Client: The target is a death-on-curing family toxin of a type II toxin-antitoxin system, from Phyllobacteriaceae.
Target sequence: MAGAKEPNWVPSSAAIGISLESHRLFGGAPPDIADDNRLNAALFRPVNKWLYETPSPDLFDLAAAYCFGIATTHPFTDGNKRVAYLVAVSFLQRNGVTCAPDQRDIFTMIMGVADGSVDEKTLADWFRKNEKPSERR
Starting nanobody, numbered sequentially: QVQLVESGGGLVQAGGSLRLSCAASGITFSLYIMGWYRQAPGKERELVAGIRYDGSKTYYADSVKGRFTISRDNAKNTVYLQMNSLKPEDTAVYYCAAFFGRGPPKSYWGQGTQVTVSS

Computed backbone of the complex, before any changes:
């Protein structure tokens, strides 16, 4: 019988750090938190899903909740789509999962989330399909 | 008709402990995720701890992990927050919240209880 193990969550400090590192590497105006309430809400979305849903959501469901929450609520002044993806991948990596989709697919999927054409379940399935195996035979 | 009533707040020295309680009425308590939020003056309300409707899962903010424990008693319609090793930065009004559904969830909030930690 497998117990429900709490995932390693992305804390607000890590999400902010990802935003700052993204800006440092790619340029532009320094990002800031546009709204603490939106950041807290975006980071709470996967926790709420994990606490509420039965059967328990898997790591890809939770990664999608991070990505969807940030991409749709815009907690930062700039770079929300890029940060949304990076936070989701960071969450997976913190939990031992490597996900490496093609760069063109990343742009298409995240734009679809932002404009409403891609729902959270579709995004979760996309992360799931793009898991990299940790080892060969 | 929905009421969440917090109690147990007060003034405590750094390193001390407090136990907050939140009694719920007007909801089917065993269907709700319960949470504790806090808000310090001039800051936004932040989630401190959460607990699943059946108590099988808990969440803690990193700032309180290892020091705070959330629990619930569904027979008494009550959620608790045991706060140990308190620090001055834990000073805030603490709010009990009840959530149903996925985000943004339908939510109910208590009136809050003041916790003040002196150095």
């Amino acid at each position: 019988m497998a117990g429900a193990k709490e995932p390693n969550w992305v804390p607000s400090s890590a999400a902010i750090g990802i935003s700052l590192e993204s800006h440092r590497l790619f340029g532009g105006a320094p990002p800031d938190i546009a709204d603490d309430n939106r950041l807290n809400a975006a980071l709470f979305r996967p926790v709420n899903k994990w606490l509420y849903e039965t059967p328990s959501p898997d790591l890809f469901d939770l990664a999608a909740a991070y990505c969807f929450g940030i991409a749709t609520t815009h907690p930062f002044t700039d770079g929300n789509k890029r940060v949304a993806y990076l936070v989701a991948v960071s969450f997976l990596q913190r939990n031992g999962v490597t996900c490496a989709p093609d760069q063109r697919d990343i742009f298409t999927m995240i734009m679809g989330v932002a404009d409403g054409s891609v729902d959270e379940k579709t995004l979760a399935d996309w992360f799931r399909k793009n898991e990299k195996p940790s080892e060969r035979r | 008709q929905v009421q969440l009533v917090e109690s147990g707040g007060g003034l405590v020295q750094a390193g001390g402990s407090l136990r907050l309680s939140c009694a719920a009425s007007g909801i089917t308590f065993s269907l709700y995720i319960m949470g504790w939020y806090r808000q310090a003056p001039g800051k936004e309300r932040e989630l401190v701890a959460g607990i699943r409707y059946d108590g099988s899962k808990t969440y803690y903010a990193d700032s309180v992990k290892g020091r705070f424990t959330i629990s619930r008693d569904n027979a008494k319609n009550t959620v608790y927050l045991q706060m140990n090793s308190l620090k001055p930065e834990d000073t805030a009004v603490y709010y009990c919240a009840a959530f149903f559904g996925r985000g943004p969830p339908k939510s109910y909030w208590g009136q809050g209880t003041q916790v003040t930690v002196s150095s």

Consultant: Everything I say about structures and binding comes from computational prediction, not measurement.

Client: What's the likely effect of R52K in the first trial?

Consultant: Likely a loss in binding. Arg52, in the binder's CDR2, rests against target Leu51 and hydrogen-bonds to its backbone and to target Thr54. With lysine, no reliable complex emerges. The charge is the same, so arginine's broad, flat guanidinium group probably matters. The starting sequence remains the working design.

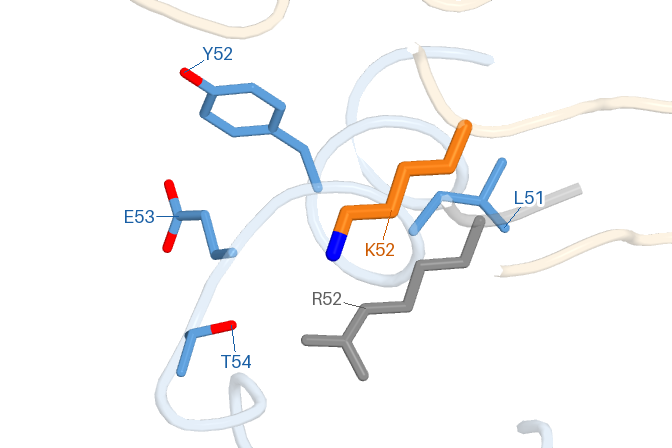
R52K beside target Leu51, Tyr52 and Thr54, with the old side chain gray, the new one orange and target residues blue. Throughout, dashed lines are the polar contacts of just the one model drawn; the discussion ignores those that don't recur across predictions.

Client: Does K57I weaken or strengthen the binder's grip?

Consultant: It is predicted to weaken it greatly. Lys57, also in CDR2, lies along target Trp50 and Leu51, hydrogen-bonding to the Trp50 backbone and to Ser56. Isoleucine offers a greasy surface but no side-chain donor, which may be why the variant finds no convincing pose.

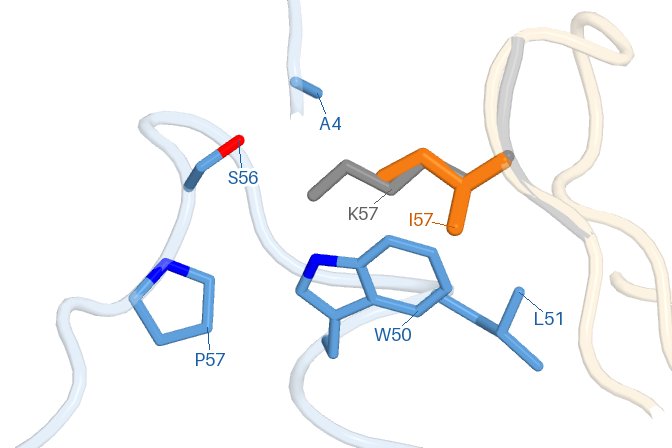
K57I laid onto the earlier design's pose, near target Trp50, Leu51 and Ser56.

Client: Is binding enhanced by the R102M variant?

Consultant: No, the prediction is that it is diminished. Arg102 in CDR3 has no lasting contact with the target, yet replacing it with uncharged methionine leaves the binder's placement uncertain. The contacts don't explain this loss.

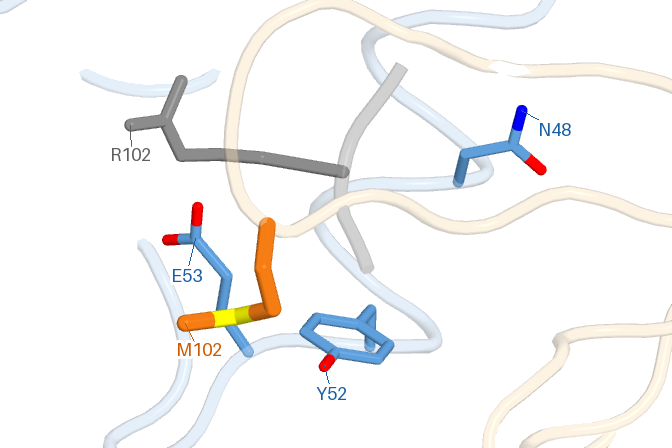
R102M near target Asn48, Tyr52 and Glu53.

Client: Does Y53I/Y59W strengthen or weaken the complex?

Consultant: It weakens the modelled complex severely. In CDR2, Tyr53 leans on target Tyr52 and hydrogen-bonds to Thr54, while Tyr59 covers target Trp9 and Val47. Isoleucine removes a ring and a hydroxyl, and tryptophan needs more room. No dependable pose remains, and either mutation could be responsible.

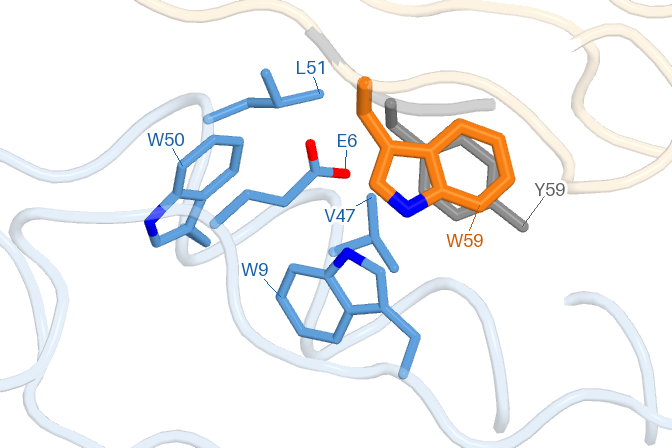
Y59W among target Glu6, Trp9, Val47, Trp50 and Leu51.

Client: Briefly: S30T/I33T and binding?

Consultant: Predicted binding improves, and this becomes the working design. Both positions are in CDR1, and position 30 makes no sustained contact before or after. Ile33 touched target Leu51 and Tyr52; Thr33 instead meets Phe44 and Asn48, hydrogen-bonding to the latter. That polar partner plausibly suits threonine, though neither mutation is tested alone.

Elsewhere, binder Arg45 gains a backbone hydrogen bond to target Ser12, binder Leu47 reaches target Val47, and binder Arg52 settles against target Tyr52. The bonds from binder Arg52 and Lys57 to target Thr54 and Ser56 disappear.

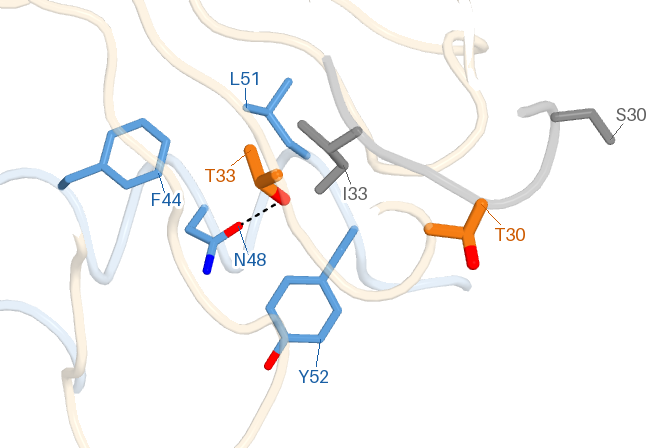
S30T/I33T, with target Phe44, Asn48, Leu51 and Tyr52.

Client: Will the target be bound less tightly after I51F/Y59W?

Consultant: Yes, far less tightly, by prediction. Binder Ile51 in CDR2 only grazes target Leu51, whereas Tyr59 sits against target Trp9, Val47 and Leu51. With both enlarged, the binder has no credible placement. Tryptophan at 59 again accompanies a large loss, suggesting crowding, but again it has a companion mutation.

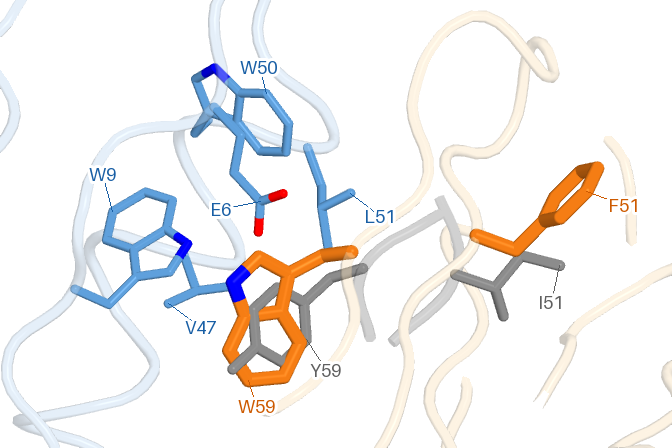
I51F/Y59W, with target Trp9, Val47, Trp50 and Leu51.

Client: What's the likely effect of P105D?

Consultant: Likely a loss in binding. Pro105 in CDR3 nestles against target Arg45 and Thr73. Aspartate could in principle pair with that arginine, but here it holds no contact, and binder Phe100 loses its backbone hydrogen bond to target Asn48. Without proline's rigid ring, the loop may sit differently in this sequence.

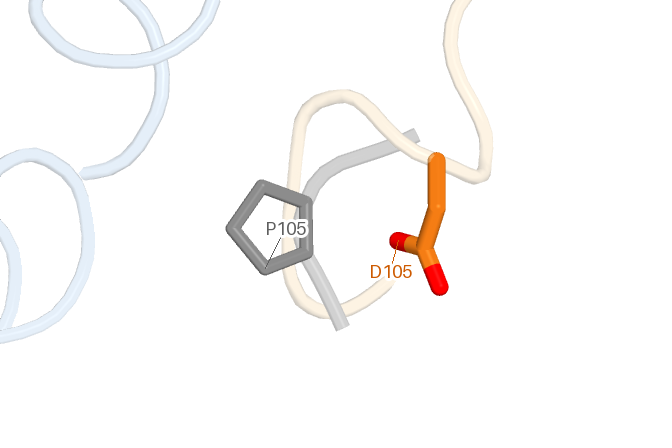
P105D with the old binder laid onto the new pose, and no target residue close enough to draw.

Client: Would G101S loosen or tighten the hold on the target?

Consultant: It is expected to tighten it, so the working design takes on Ser101. Gly101 in CDR3 merely brushes target Asn48 and Tyr52, while serine makes real contact with Tyr52. A small side chain probably fills spare room beside that ring, and may also steady the loop.

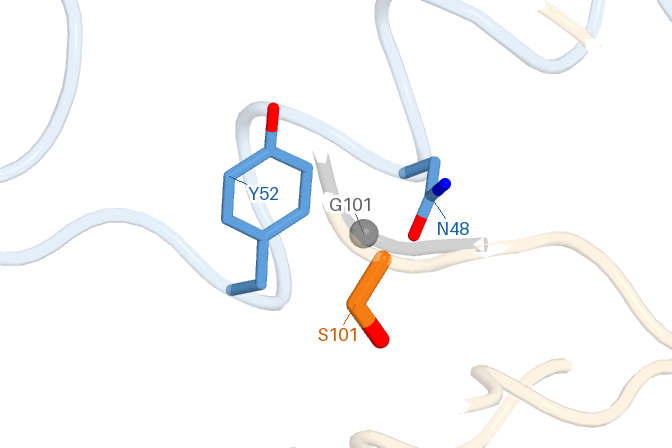
G101S beside target Asn48 and Tyr52.

Client: Does the T33V/Y53H variant enhance binding?

Consultant: No, computed binding is much diminished. Valine has nearly threonine's shape and still touches target Phe44 and Asn48, but cannot keep the hydrogen bond to Asn48. His53 lies against target Tyr52, as the tyrosine did. The missing hydroxyl at 33 is a reasonable suspect, although the smaller, more polar ring at 53 may contribute.

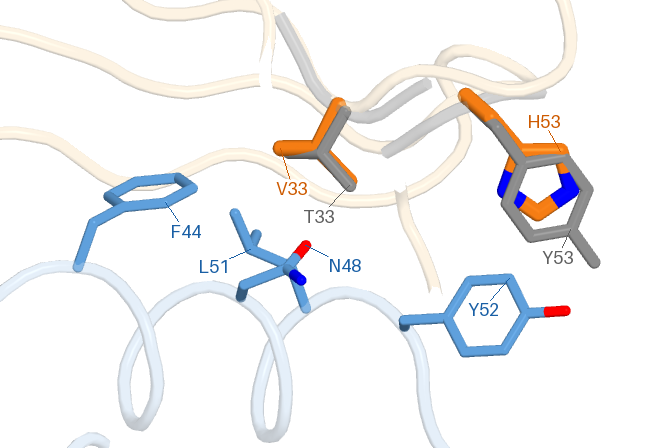
T33V/Y53H, with target Phe44, Asn48, Leu51 and Tyr52.

Client: Is the complex stronger or weaker with Y53A/Y59F?

Consultant: Weaker, in the prediction. Ala53 trades ring packing on target Tyr52 for a backbone hydrogen bond to it. Phe59 keeps target Val47 and Leu51 and adds Phe44, but gives up Glu6 and Trp9. Binder Thr33 gains packing and a hydrogen bond with target Tyr52 while losing its packing on Asn48. Binder Arg45 no longer rests on target Asn40, and binder Arg52 loses its bond to the Tyr52 backbone. The new contacts apparently fail to repay the old.

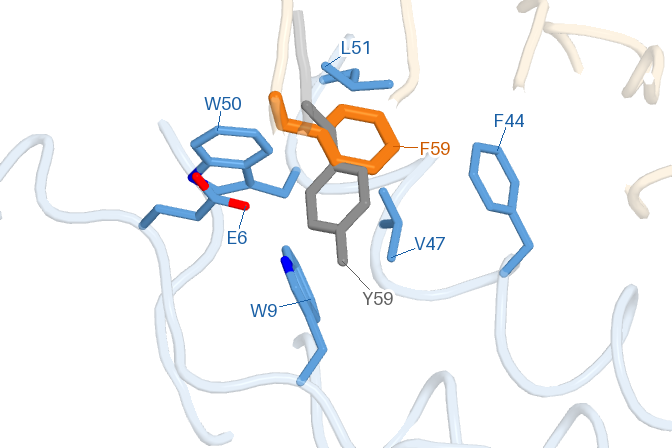
Y59F, with target Glu6, Trp9, Phe44, Val47 and Leu51.

Client: In brief, what does Y59L/F99R do to binding?

Consultant: It is predicted to impair it badly, with no trustworthy pose. Leucine is too short to be likely to span Tyr59's patch of target Glu6, Trp9, Val47 and Leu51. Phe99 in CDR3 covers target Ala41 and Phe44, a nonpolar surface ill suited to arginine's charge. Either change could account for the loss.

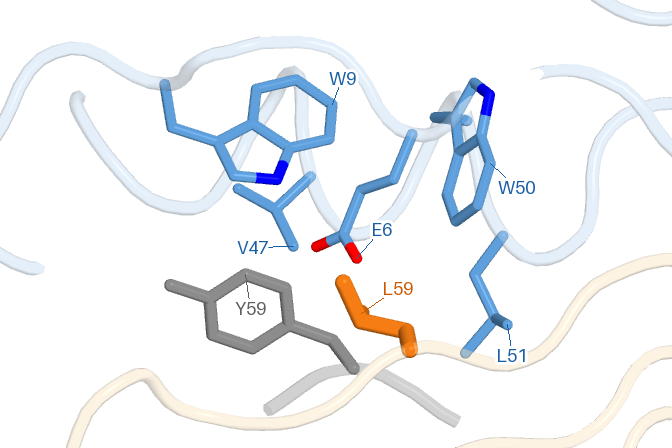
Y59L near target Glu6, Trp9, Val47 and Leu51.

Client: Will the target be held less tightly after G50M/R102K?

Consultant: Yes, much less tightly, as modelled, and the pose becomes uncertain. Gly50 in CDR2 just skims target Leu51, and there may be no space for methionine. Arg102 by now rests on target Tyr52, where a flat guanidinium may fit better than lysine's tip. The two effects can't be separated.

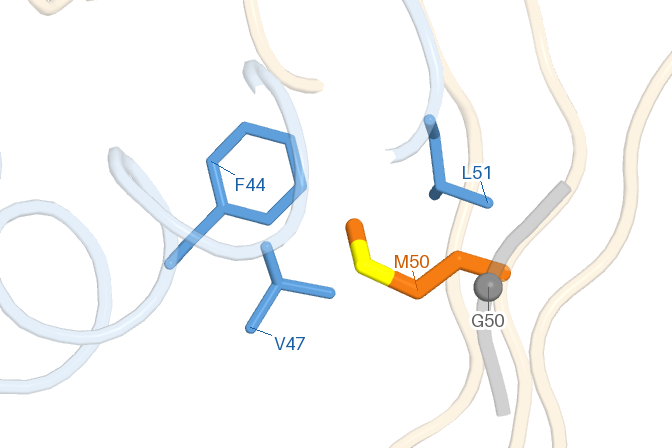
G50M facing target Phe44, Val47 and Leu51.

Client: What effect is K57R/S107T likely to have?

Consultant: Likely a loss in binding. Arg57 keeps lysine's bond to the target Trp50 backbone and its contact with Leu51, but stops packing on Trp50. In CDR3, Ser107 lightly touches target Asn37 and Ala41, and threonine presses closer on Ala41. Meanwhile, binder Arg45 loses its bond to target Ser12, and binder Pro105 leaves target Thr73. Extra bulk at either site may shift the fit.

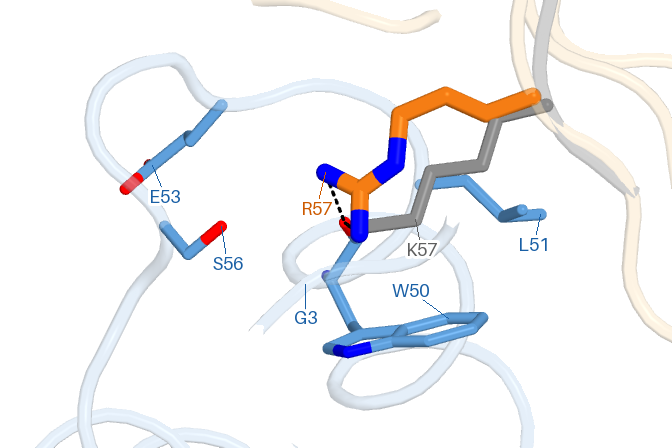
K57R near target Trp50, Leu51 and Ser56.

Client: Does S107W weaken or strengthen the grip?

Consultant: It is expected to weaken it. Tryptophan lies against target Ala41, which serine scarcely reached, but binder Pro105 comes off both target Arg45 and Thr73. As with threonine, closer packing at 107 coincides with lost contact at 105, suggesting that bulk here displaces the loop.

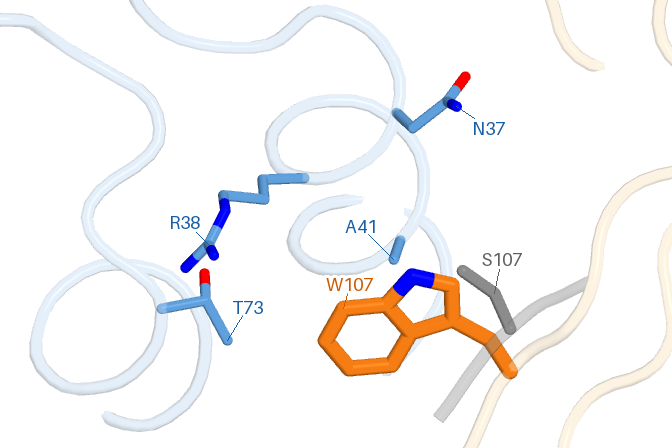
S107W among target Asn37, Arg38, Ala41 and Thr73.

Client: Is binding enhanced by G50L/P105S?

Consultant: No, it is sharply diminished in the prediction, which yields no settled complex. Leucine adds bulk where binder Gly50 sits next to target Leu51, and serine removes the proline ring that meets target Arg45 and Thr73. Crowding and a looser CDR3 are both plausible causes.

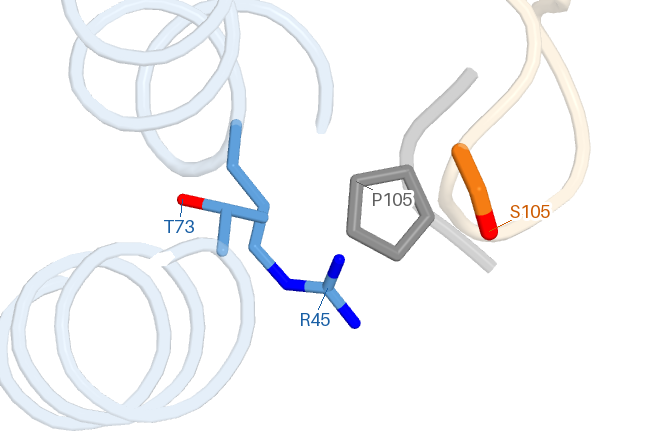
P105S beside target Arg45 and Thr73.

Client: Does P105D/S107N strengthen or weaken the complex?

Consultant: It strengthens the predicted complex and becomes the working design. Asp105 exchanges proline's packing for a salt bridge with target Arg45, while Asn107 only grazes target Ala41. Binder Pro104 now rests on that same arginine, and Ser101 gains a backbone hydrogen bond to target Asn48.

P105D alone was unfavorable, but that was before Ser101 as well as Asn107. Either may help the loop present aspartate to the arginine, so the gain belongs to the combination.

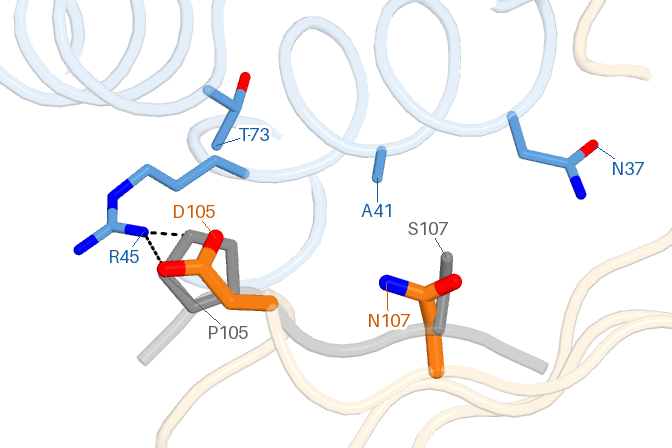
P105D/S107N, with target Asn37, Ala41, Arg45 and Thr73.

Client: Briefly: G50H/D105Y and binding?

Consultant: Predicted binding is heavily impaired, with no clear docking position. Tyrosine lacks the charge for Asp105's salt bridge to target Arg45, and histidine puts a ring where glycine just met target Leu51. Every replacement of Gly50 so far accompanies a large loss, though always alongside another mutation.

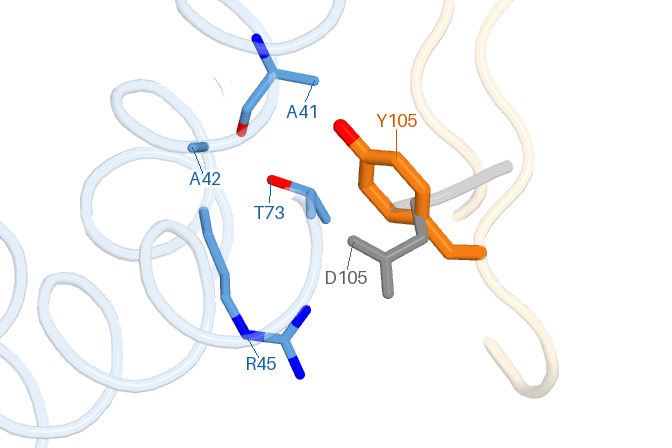
D105Y laid onto the earlier design's pose, near target Ala41, Arg45 and Thr73.

Client: Will the target be bound less tightly after F99Y?

Consultant: Yes, far less tightly, according to the prediction. Tyr99 covers target Ala41 and Phe44 just as phenylalanine does, and binder Trp109 even gains a hydrogen bond to target Asn37. The contacts don't explain the drop. One possibility is the cost of burying a hydroxyl against a nonpolar patch.

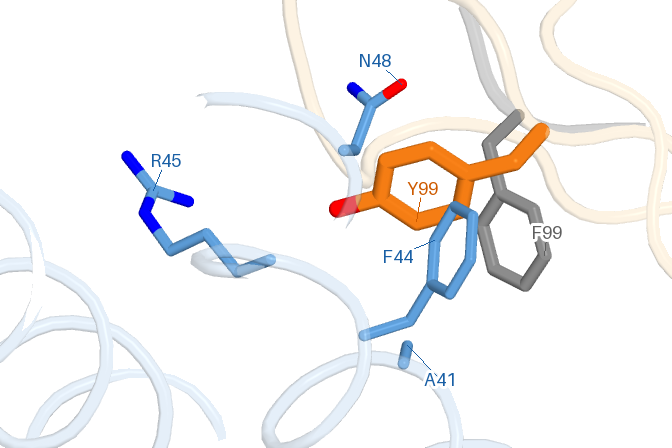
F99Y, with target Ala41, Phe44, Arg45 and Asn48.

Client: Which design comes out best overall?

Consultant: The one carrying S30T/I33T/G101S/P105D/S107N, which is predicted to bind far better than the start, with a confidently modelled interface.
Final sequence: QVQLVESGGGLVQAGGSLRLSCAASGITFTLYTMGWYRQAPGKERELVAGIRYDGSKTYYADSVKGRFTISRDNAKNTVYLQMNSLKPEDTAVYYCAAFFSRGPDKNYWGQGTQVTVSS

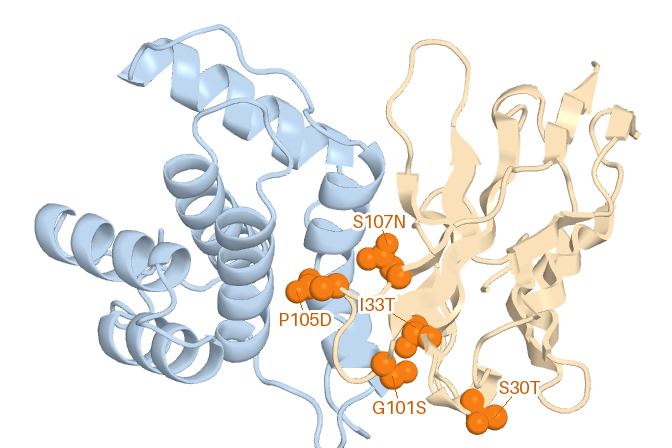
The whole final complex, with the target pale blue, the binder pale orange and side chains that differ from the start as orange spheres.

Client: So what does this target want from a binder?

Consultant: The predictions favor covering the helical face from target Asn37 to Tyr52 with close nonpolar packing and well-placed polar partners. In CDR1, that means a small hydroxyl-bearing residue, Thr33, for target Asn48. In CDR2, they favor the long donors Arg52 and Lys57 for the backbone of target Trp50 to Tyr52, Tyr53 against target Tyr52, and Tyr59 across target Trp9, Val47 and Leu51.

In CDR3, they favor plain phenylalanine at 99 over target Ala41 and Phe44, and Ser101 and Arg102 beside target Tyr52. Asp105 suits target Arg45 when Ser101 and Asn107 accompany it.

The framework contributes too, though no trial varies it. Binder Leu47 lies on target Phe44 and Val47; binder Tyr37, Arg45 and Trp109 gather around target Asn40; binder Glu44 meets target Ser13 and Ile16; and binder Lys65 pairs with target Glu6.

The predictions argue against tryptophan at 107, a hydroxyl at 99, lysine at 52 and isoleucine at 57. Less certainly, since the evidence comes from paired mutations, they discourage enlarging Gly50, replacing either CDR2 tyrosine or removing Thr33's hydroxyl. Even conservative swaps can be costly here, and an added contact is no guarantee of better predicted binding.